The target was a DUF222 domain-containing protein from Streptomyces, possibly a single domain of it: MNTTTRALNQAEILVLIDAVLGWDLNGPGLPEPEIALGMVEDLTAYGRIAAGTLCTLCLSIPAHSAAGHGAQATLSEASRRLYLPPPHVTRRAVAHRAQNLARLCRALFRATAQVEEQARIARHTSQHVAQEGTPG

The starting binder was this nanobody: QVQLQESGGGLVQAGGSLRLSCVASGRISSIAIDVWFRQAPGKERKFVAAISNRYTEYAESVKGRFTISRDNAKNTVHLQMNSLKPEDTAVYYCHSKDYETREDYWGKGTQVTVSS

Predicted structure:
Amino acid sequence: MNTTTRALNQAEILVLIDAVLGWDLNGPGLPEPEIALGMVEDLTAYGRIAAGTLCTLCLSIPAHSAAGHGAQATLSEASRRLYLPPPHVTRRAVAHRAQNLARLCRALFRATAQVEEQARIARHTSQHVAQEGTPG
Amino acid sequence: QVQLQESGGGLVQAGGSLRLSCVASGRISSIAIDVWFRQAPGKERKFVAAISNRYTEYAESVKGRFTISRDNAKNTVHLQMNSLKPEDTAVYYCHSKDYETREDYWGKGTQVTVSS
Repeated sequence: MNTTTRALNQAEILVLIDAVLGWDLNGPGLPEPEIALGMVEDLTAYGRIAAGTLCTLCLSIPAHSAAGHGAQATLSEASRRLYLPPPHVTRRAVAHRAQNLARLCRALFRATAQVEEQARIARHTSQHVAQEGTPG
Repeated sequence: QVQLQESGGGLVQAGGSLRLSCVASGRISSIAIDVWFRQAPGKERKFVAAISNRYTEYAESVKGRFTISRDNAKNTVHLQMNSLKPEDTAVYYCHSKDYETREDYWGKGTQVTVSS
């Protein structure tokens, strides 16, 4: 039997994000704080990995590109929000933290997709130019 | 102690349908992420579909053909597979991450074979 400390994969995080964002903070259906804390932990762990990945990917594009500026803004938010002290242990406070982390993970996904697309365009353009310039 | 058991696999012709089930032998809370993975011979295990509460996510290759659902009363997760293709041939595994127990559970897998 493997340990239980494995990080969630991207698909699991996407489903978790939607489930967490579906909570009504003013409603009676919020999970117990210790259950929601488990979700805060998984979103935090994933967010830290995603932020590291985004930081590395940014090395492959111009820093002053639109995708580069967007990534920098997202990473700035990540550096603050992924290292906050634990929330007050109430249903609403923990759920609120989980929702904020879910929004951050969504922003990290979007920024990553934009950087990957910019890097893909740059590679494609370089290959096209090289092929047209190649002597027979 | 929760154990997961898949069923519903088998041999089916292309274009056909199968319904996989994953039954928990112990209590799984409704606060969980349930996932189907598949592994074709000689390939890595790949994500197929996930569900938590009413929210679902699908691999692009199966969107529109597969549907994941959960029956909490029966502790069962289903994967309805329609319009099956030979490339869907794989061992299908269920997995559950339960936030009440903080445990990950895996099934043993069920073979799905789609012939042309």

The site lay across two helical stretches of the target, A11 to A19 and E34 to D42, and their neighboring loops. It mixed hydrophobic side chains (V15, L16, I35, M39) with acidic ones (E12, D18, E41, D42). The binder's CDR2 lay along the first stretch, CDR3 mainly along the second, and CDR1 reached both.

All structures and binding effects here were computed, and none was measured. Numbering is sequential along each chain, with no antibody scheme. Each variant was built on and compared with the incumbent, the best design at that point.

## Variant 1

With E57T in CDR2 and Y99R in CDR3, predicted binding moved sharply downward. The variant could not be placed reliably on the target. E57 had rested against target A11, L14 and V15, while Y99 had covered target L16, G38 and M39 and hydrogen bonded to D42. Arginine might complement that aspartate, but probably made a poor substitute for a ring on the hydrophobic surface.

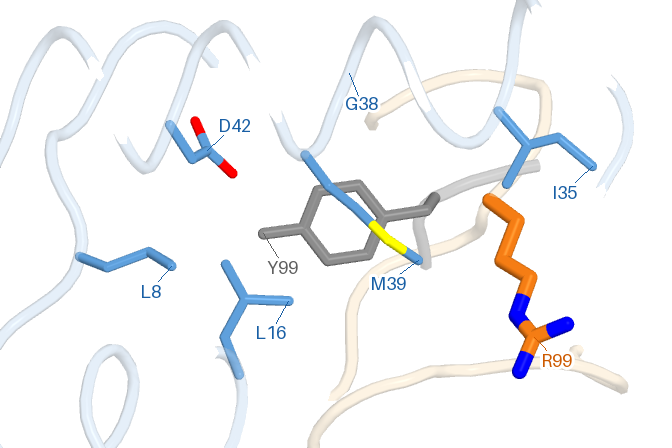
Y99R laid onto the incumbent's pose near target L16, M39 and D42, with the old side chain gray, the new one orange and target residues blue. Each close-up shows one of several predicted models, with close polar atoms joined by dashes; some don't hold up in repeat predictions, and the text doesn't count them.

## Variant 2

In silico, I33Y in CDR1 with R102Y in CDR3 lowered affinity greatly. Again no trustworthy pose emerged. I33 had fitted against target E12 and L16, where tyrosine may have been too bulky. R102 had hydrogen bonded to the target's E34 backbone and formed a salt bridge with E41, which a neutral ring could not reproduce.

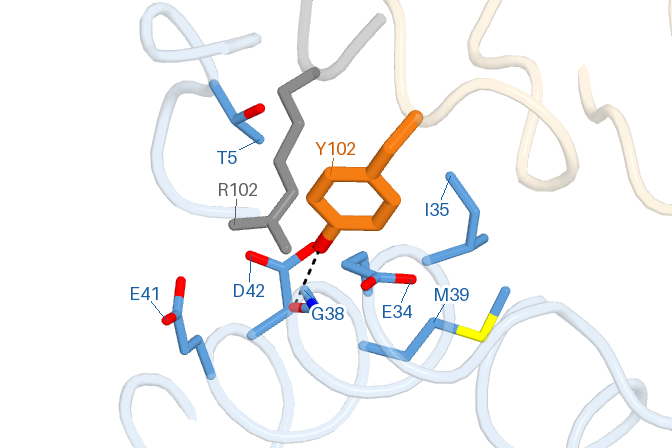
R102Y beside target E34, G38 and E41.

## Variant 3

The modelled interaction benefited from S30D, I31F and V35L, all in CDR1, and this variant became the incumbent. F31 kept the isoleucine's contacts with target I35 and M39 and extended to P31, a good partner for an aromatic face. Position 30 had no lasting contact before or after, position 35 stayed on target E12, and binder I33 gained target V15. The broader hydrophobic cover was a plausible cause, though no mutation was isolated.

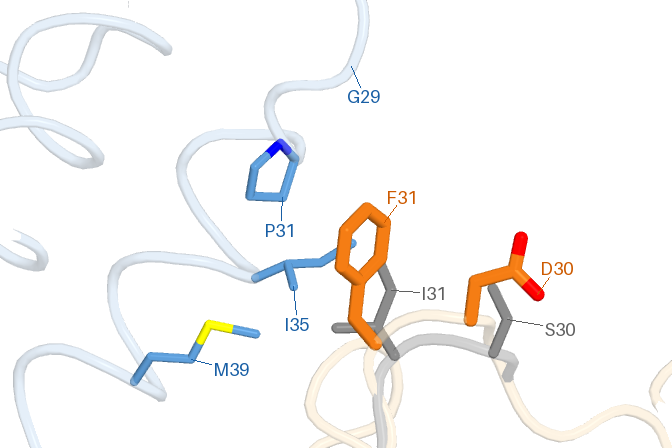
I31F and S30D near target P31, I35 and M39.

## Variant 4

Y55G in CDR2 with K97R in CDR3 was predicted to favor complex formation, and both were carried forward. R97 retained the lysine's contact with target L8 and salt bridge to D42, and added a hydrogen bond to the R6 backbone, despite approaching that residue's positive charge. G55 largely gave up the tyrosine's place on target D18 and A19, and binder R54 took it over. Binder S52 gained a hydrogen bond to the target's V15 backbone, suggesting that CDR2 had settled closer.

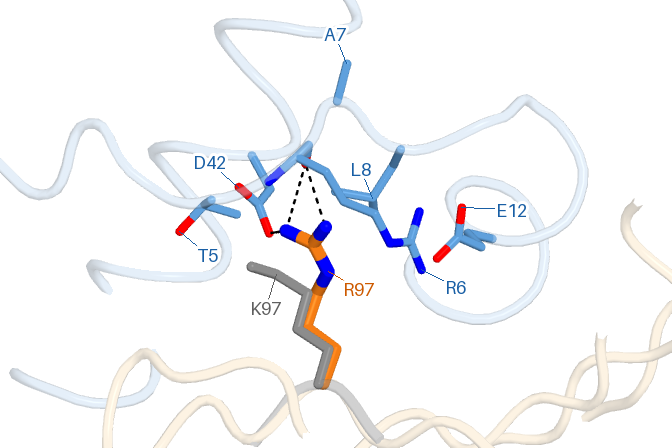
K97R among target R6, L8 and D42.

## Variant 5

After R54M and E57V in CDR2 and Y99M in CDR3, computed affinity decreased relative to the incumbent. M99 still reached target L16 and M39, but lost G38 and the hydrogen bond to D42. M54 lost target D18, and V57 lost A11. The salt bridges also rearranged, with binder R97 releasing target D42 and binder R102 moving there from E41. Hydrophobic bulk alone apparently did not replace what these polar side chains had offered.

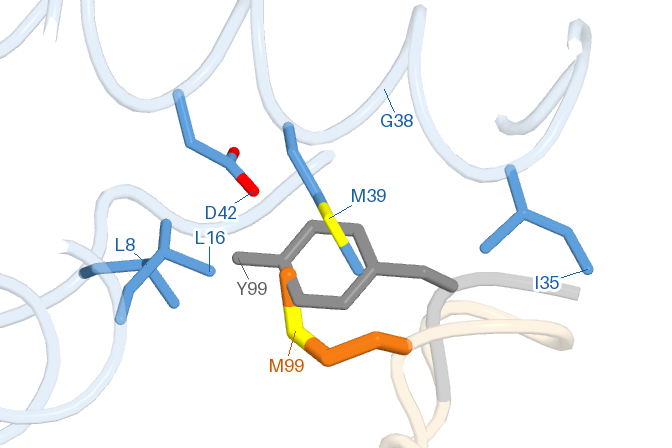
Y99M near target L16, G38, M39 and D42.

## Variant 6

R54G and G55E in CDR2, with E100M in CDR3, amounted to a predicted setback. G54 gave up target D18, A19 and G22, while E55 brought a carboxylate against D18, where repulsion would be expected. Binder S52 lost its hydrogen bond to the target backbone. M100 lay on target I35 as the glutamate had, so the trouble more likely arose in CDR2.

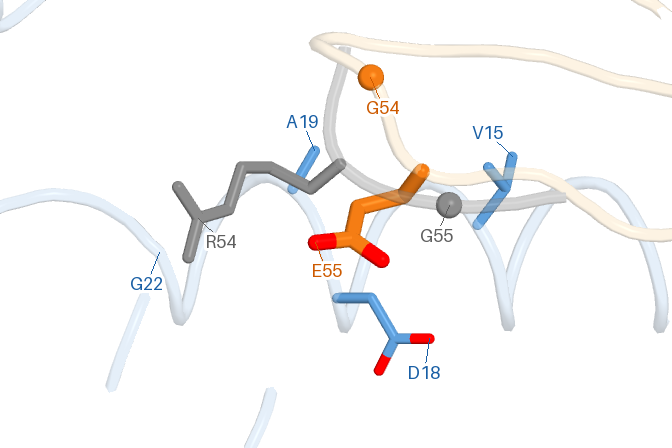
G55E and R54G beside target D18, A19 and G22.

## Variant 7

For Y99A and E100F, neighbors in CDR3, the predicted direction of binding was steeply downward. No dependable pose was found. Alanine removed both the ring that had covered target L16 and M39 and the hydroxyl that had bonded to D42. A phenylalanine next door, at a position that had contacted only target I35, evidently did not compensate.

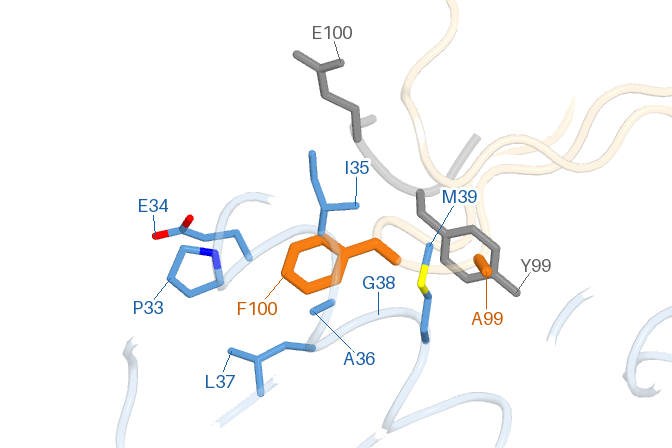
Y99A and E100F laid onto the incumbent's pose near target I35, G38 and M39.

## Variant 8

G55W in CDR2, with E100M and D104S in CDR3, was computed to lower affinity substantially. W55 settled on target D18 and A19, but binder R54 lost those contacts and binder S52 lost its bond to the V15 backbone. The indole may have propped the loop away from the helix. M100 only grazed target I35, and position 104 remained marginal, near target R6.

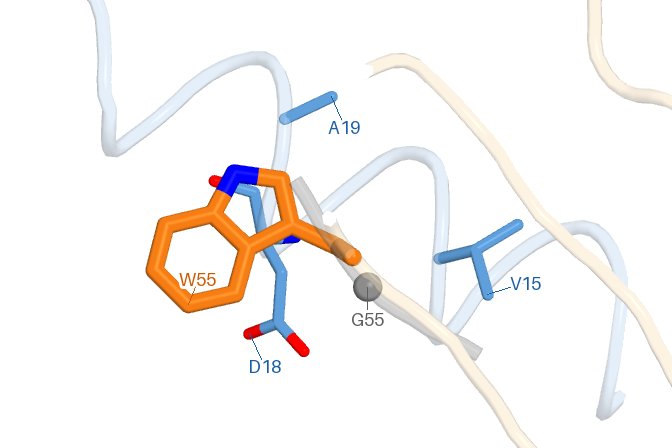
G55W beside target V15, D18 and A19.

## Variant 9

The modelled interaction suffered badly with L35Y in CDR1, I51Y in CDR2 and Y99N in CDR3. Of the tyrosine's target partners, the short, polar N99 kept only M39. Y35 added target V15 to its contact with E12, and position 51 stayed off the interface. The binder shifted, pulling its S52 off target V15, and new polar contacts to target E12 and D42 seemingly could not repay those losses.

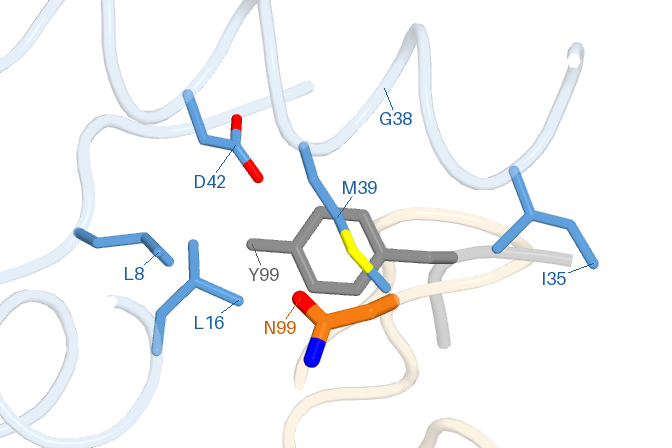
Y99N near target L16, M39 and D42.

## Variant 10

F31Y and L35F in CDR1, with E57D in CDR2, were predicted to disfavor complex formation. Y31 kept target P31 and I35 but lost M39, and F35 stayed on E12. The shorter D57 held only target V15, losing A11 and L14, and binder S52 also left V15. Though chemically conservative, these mutations together thinned the packing on both helices.

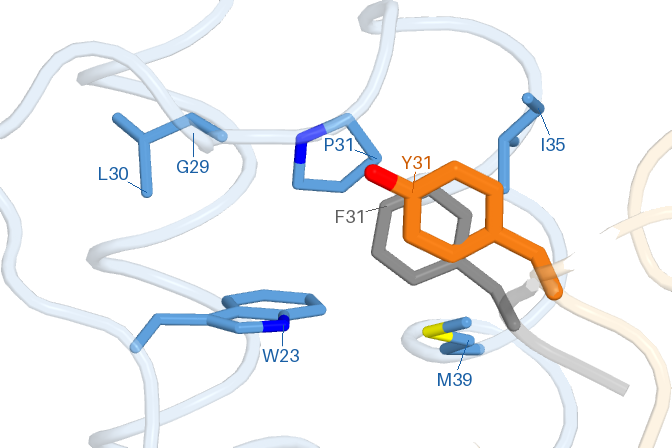
F31Y near target P31, I35 and M39.

## Variant 11

Following L35V in CDR1 and R54G in CDR2, predicted affinity increased, and the variant became the incumbent. The restored V35 contacted target E12 just as leucine had. G54 only brushed target D18 and A19, where arginine had packed, so the contacts did not explain the gain. R54G had also appeared in variant 6, which suggested that its companions were responsible for that setback.

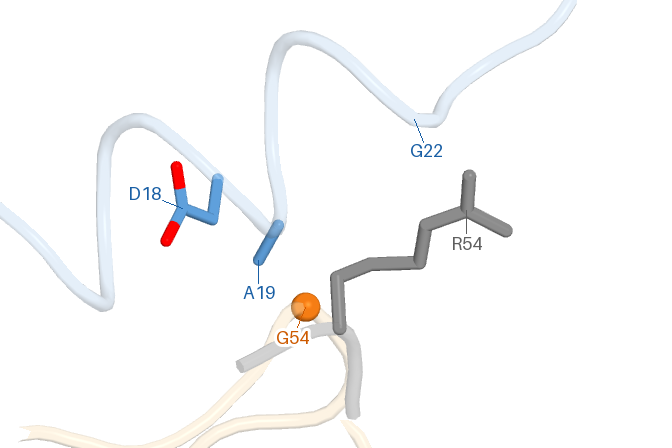
R54G beside target D18, A19 and G22.

## Variant 12

A50M in CDR2 with Y99L in CDR3 was a large setback in the calculations. The binder found no convincing position. A50 had sat directly against target V15, perhaps leaving no room for methionine. Leucine at 99 kept hydrophobic character but could not hydrogen bond to target D42.

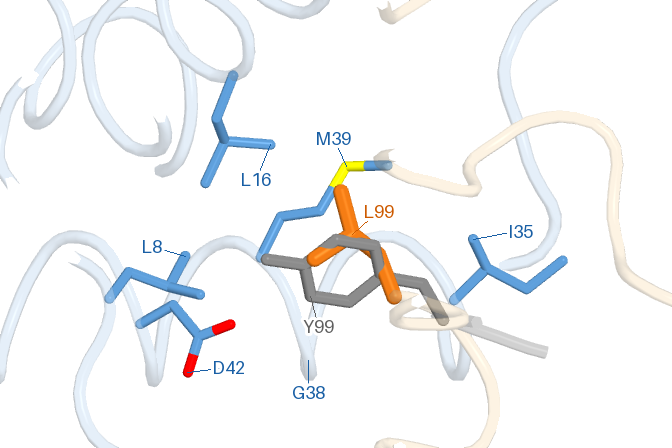
Y99L laid onto the incumbent's pose near target L16, M39 and D42.

## Variant 13

With V35Y in CDR1 and S52M in CDR2, predicted binding went down. Y35 gained no partner beyond target E12. M52 spread from target V15 onto L16 and A19, but gave up the serine's backbone hydrogen bond. Binder I33 lost target L16 and binder H95 lost its packing on R6, so the added bulk seemed partly to displace existing contacts.

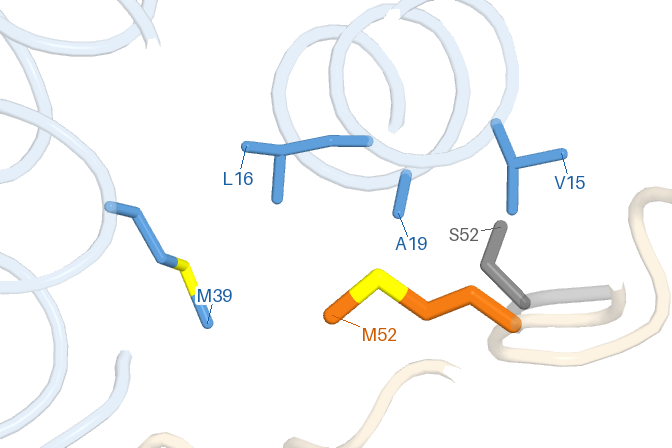
S52M beside target V15, L16 and A19.

## Variant 14

In silico, G54A in CDR2 with R97A in CDR3 reduced affinity severely. A54 actually packed better on target D18 and A19. A97, however, lost the arginine's hold on target R6, L8 and D42, and binder F37 and H95 also let go of R6. I would infer that R97 had tied the target's N-terminal loop into the interface.

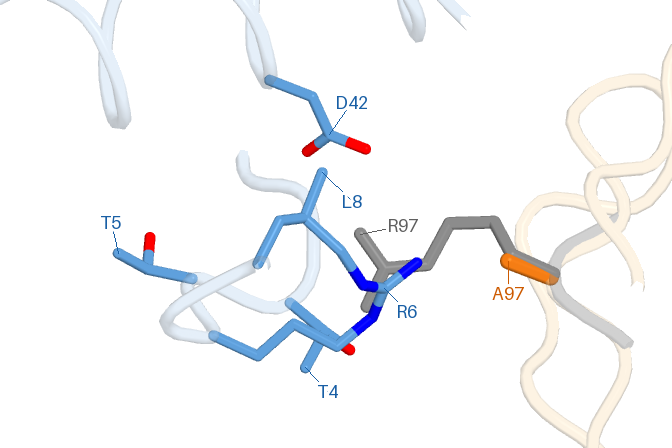
R97A near target R6, L8 and D42.

## Variant 15

The computed interaction suffered from E57L in CDR2 and R102Q in CDR3. L57 preserved the contacts with target A11, L14 and V15 and removed a negative charge near D18. Q102 kept the hydrogen bond to the target's E34 backbone, but lost G38 and the E41 salt bridge, while binder F37 left target R6. The missing positive charge was the likelier cost.

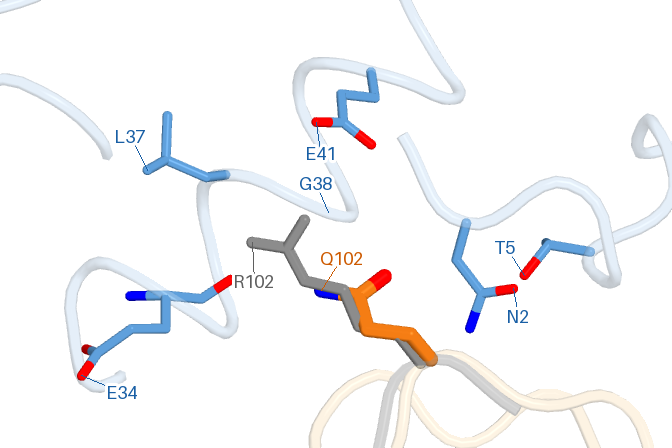
R102Q beside target E34, G38 and E41.

## Variant 16

S52T in CDR2 with Y99H in CDR3 was expected to disfavor complex formation. T52 kept the serine's interactions with target V15. H99 retained target L16, M39 and the hydrogen bond to D42, but lost G38. Binder I33, H95 and R102 each lost a contact too, hinting that even close substitutes changed how the binder sat.

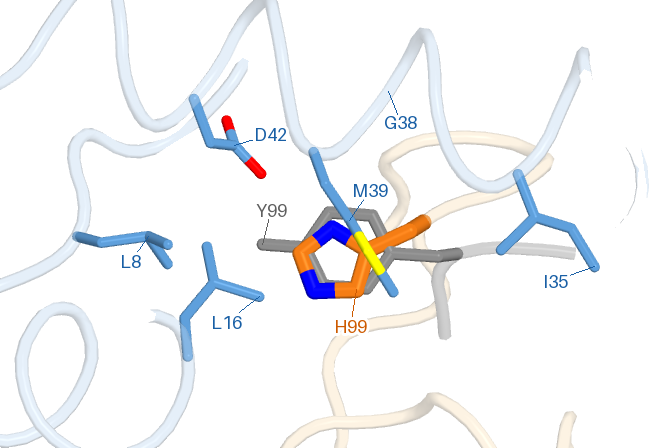
Y99H near target L16, G38, M39 and D42.

## Variant 17

After F31E in CDR1 and Y99L in CDR3, predicted affinity fell far below the incumbent's. The pose could not be established. Both original rings had rested on target M39, and F31 had also covered P31 and I35. Offering a carboxylate to that hydrophobic patch while removing the hydrogen bond to target D42 probably undermined the core of the interface.

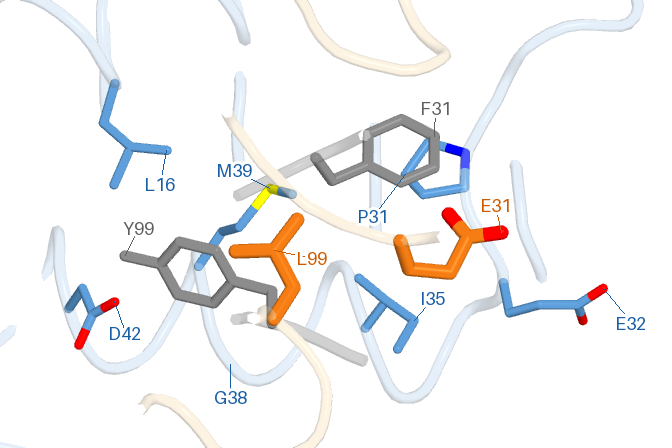
Y99L and F31E laid onto the incumbent's pose near target P31, I35, M39 and D42.

## Variant 18

S52L in CDR2 with D104E in CDR3 was roughly neutral for predicted binding, and the incumbent stayed. L52 traded the backbone hydrogen bond for packing across target V15, L16 and A19, while binder I33 lost V15 and L16. Where D104 had touched target T5, the longer E104 formed a salt bridge with R6 and a hydrogen bond to its backbone. Gains and losses may have cancelled.

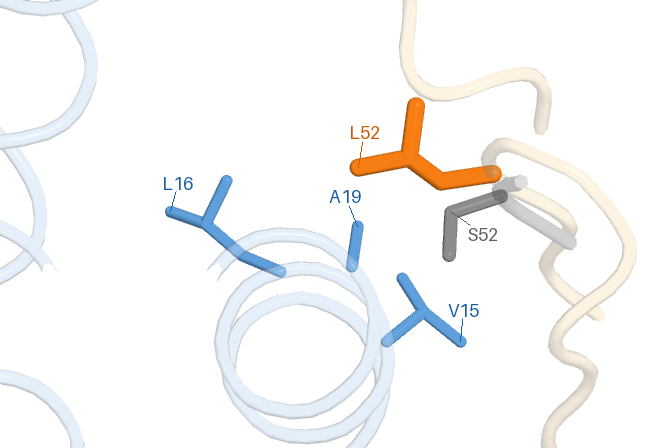
S52L beside target V15, L16 and A19.

## The best design and what the target wants

Variant 11 was the best overall, carrying S30D, I31F, R54G, Y55G and K97R. Its modelled interface was well defined, and it was predicted to bind far better than the starting nanobody.

Its sequence was: QVQLQESGGGLVQAGGSLRLSCVASGRISDFAIDVWFRQAPGKERKFVAAISNGGTEYAESVKGRFTISRDNAKNTVHLQMNSLKPEDTAVYYCHSRDYETREDYWGKGTQVTVSS

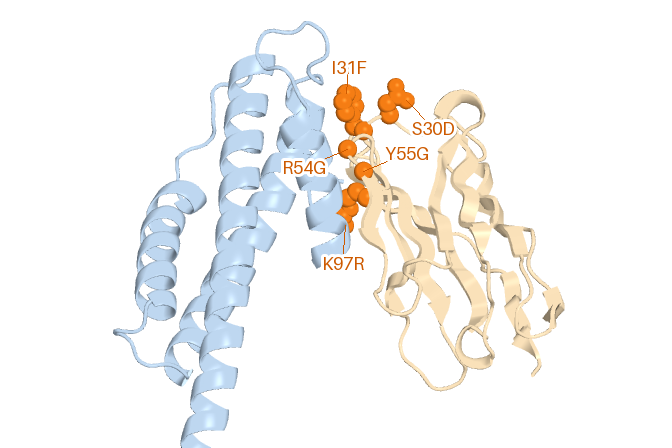
The final complex, with the target pale blue, the binder pale orange and side chains that differ from the start as orange spheres.

Since mutations always came in groups, preferences at single positions remained inferences. The predictions favored aromatic cover around target M39, with binder F31 reaching P31 and I35, and binder Y99 spanning L16 and G38 while hydrogen bonding to D42. Every variant that replaced Y99 fared worse. They also favored long, positive side chains on either side of that tyrosine: R97 to link target R6, L8 and D42, and R102 to pair with target E41.

Along the first helix, the predictions favored compact binder residues, namely I33, V35, A50 and glycines at 54 and 55, with E57 long enough to reach target A11 and L14. Position 52 did well with a serine bonded to the target's V15 backbone, though leucine was tolerated alongside D104E. The changes to avoid were aromatic bulk at binder 33, 35 or 55, an added acid facing target D18 or the patch around I35, and loss of the Y99 ring and hydroxyl or of either arginine's charge.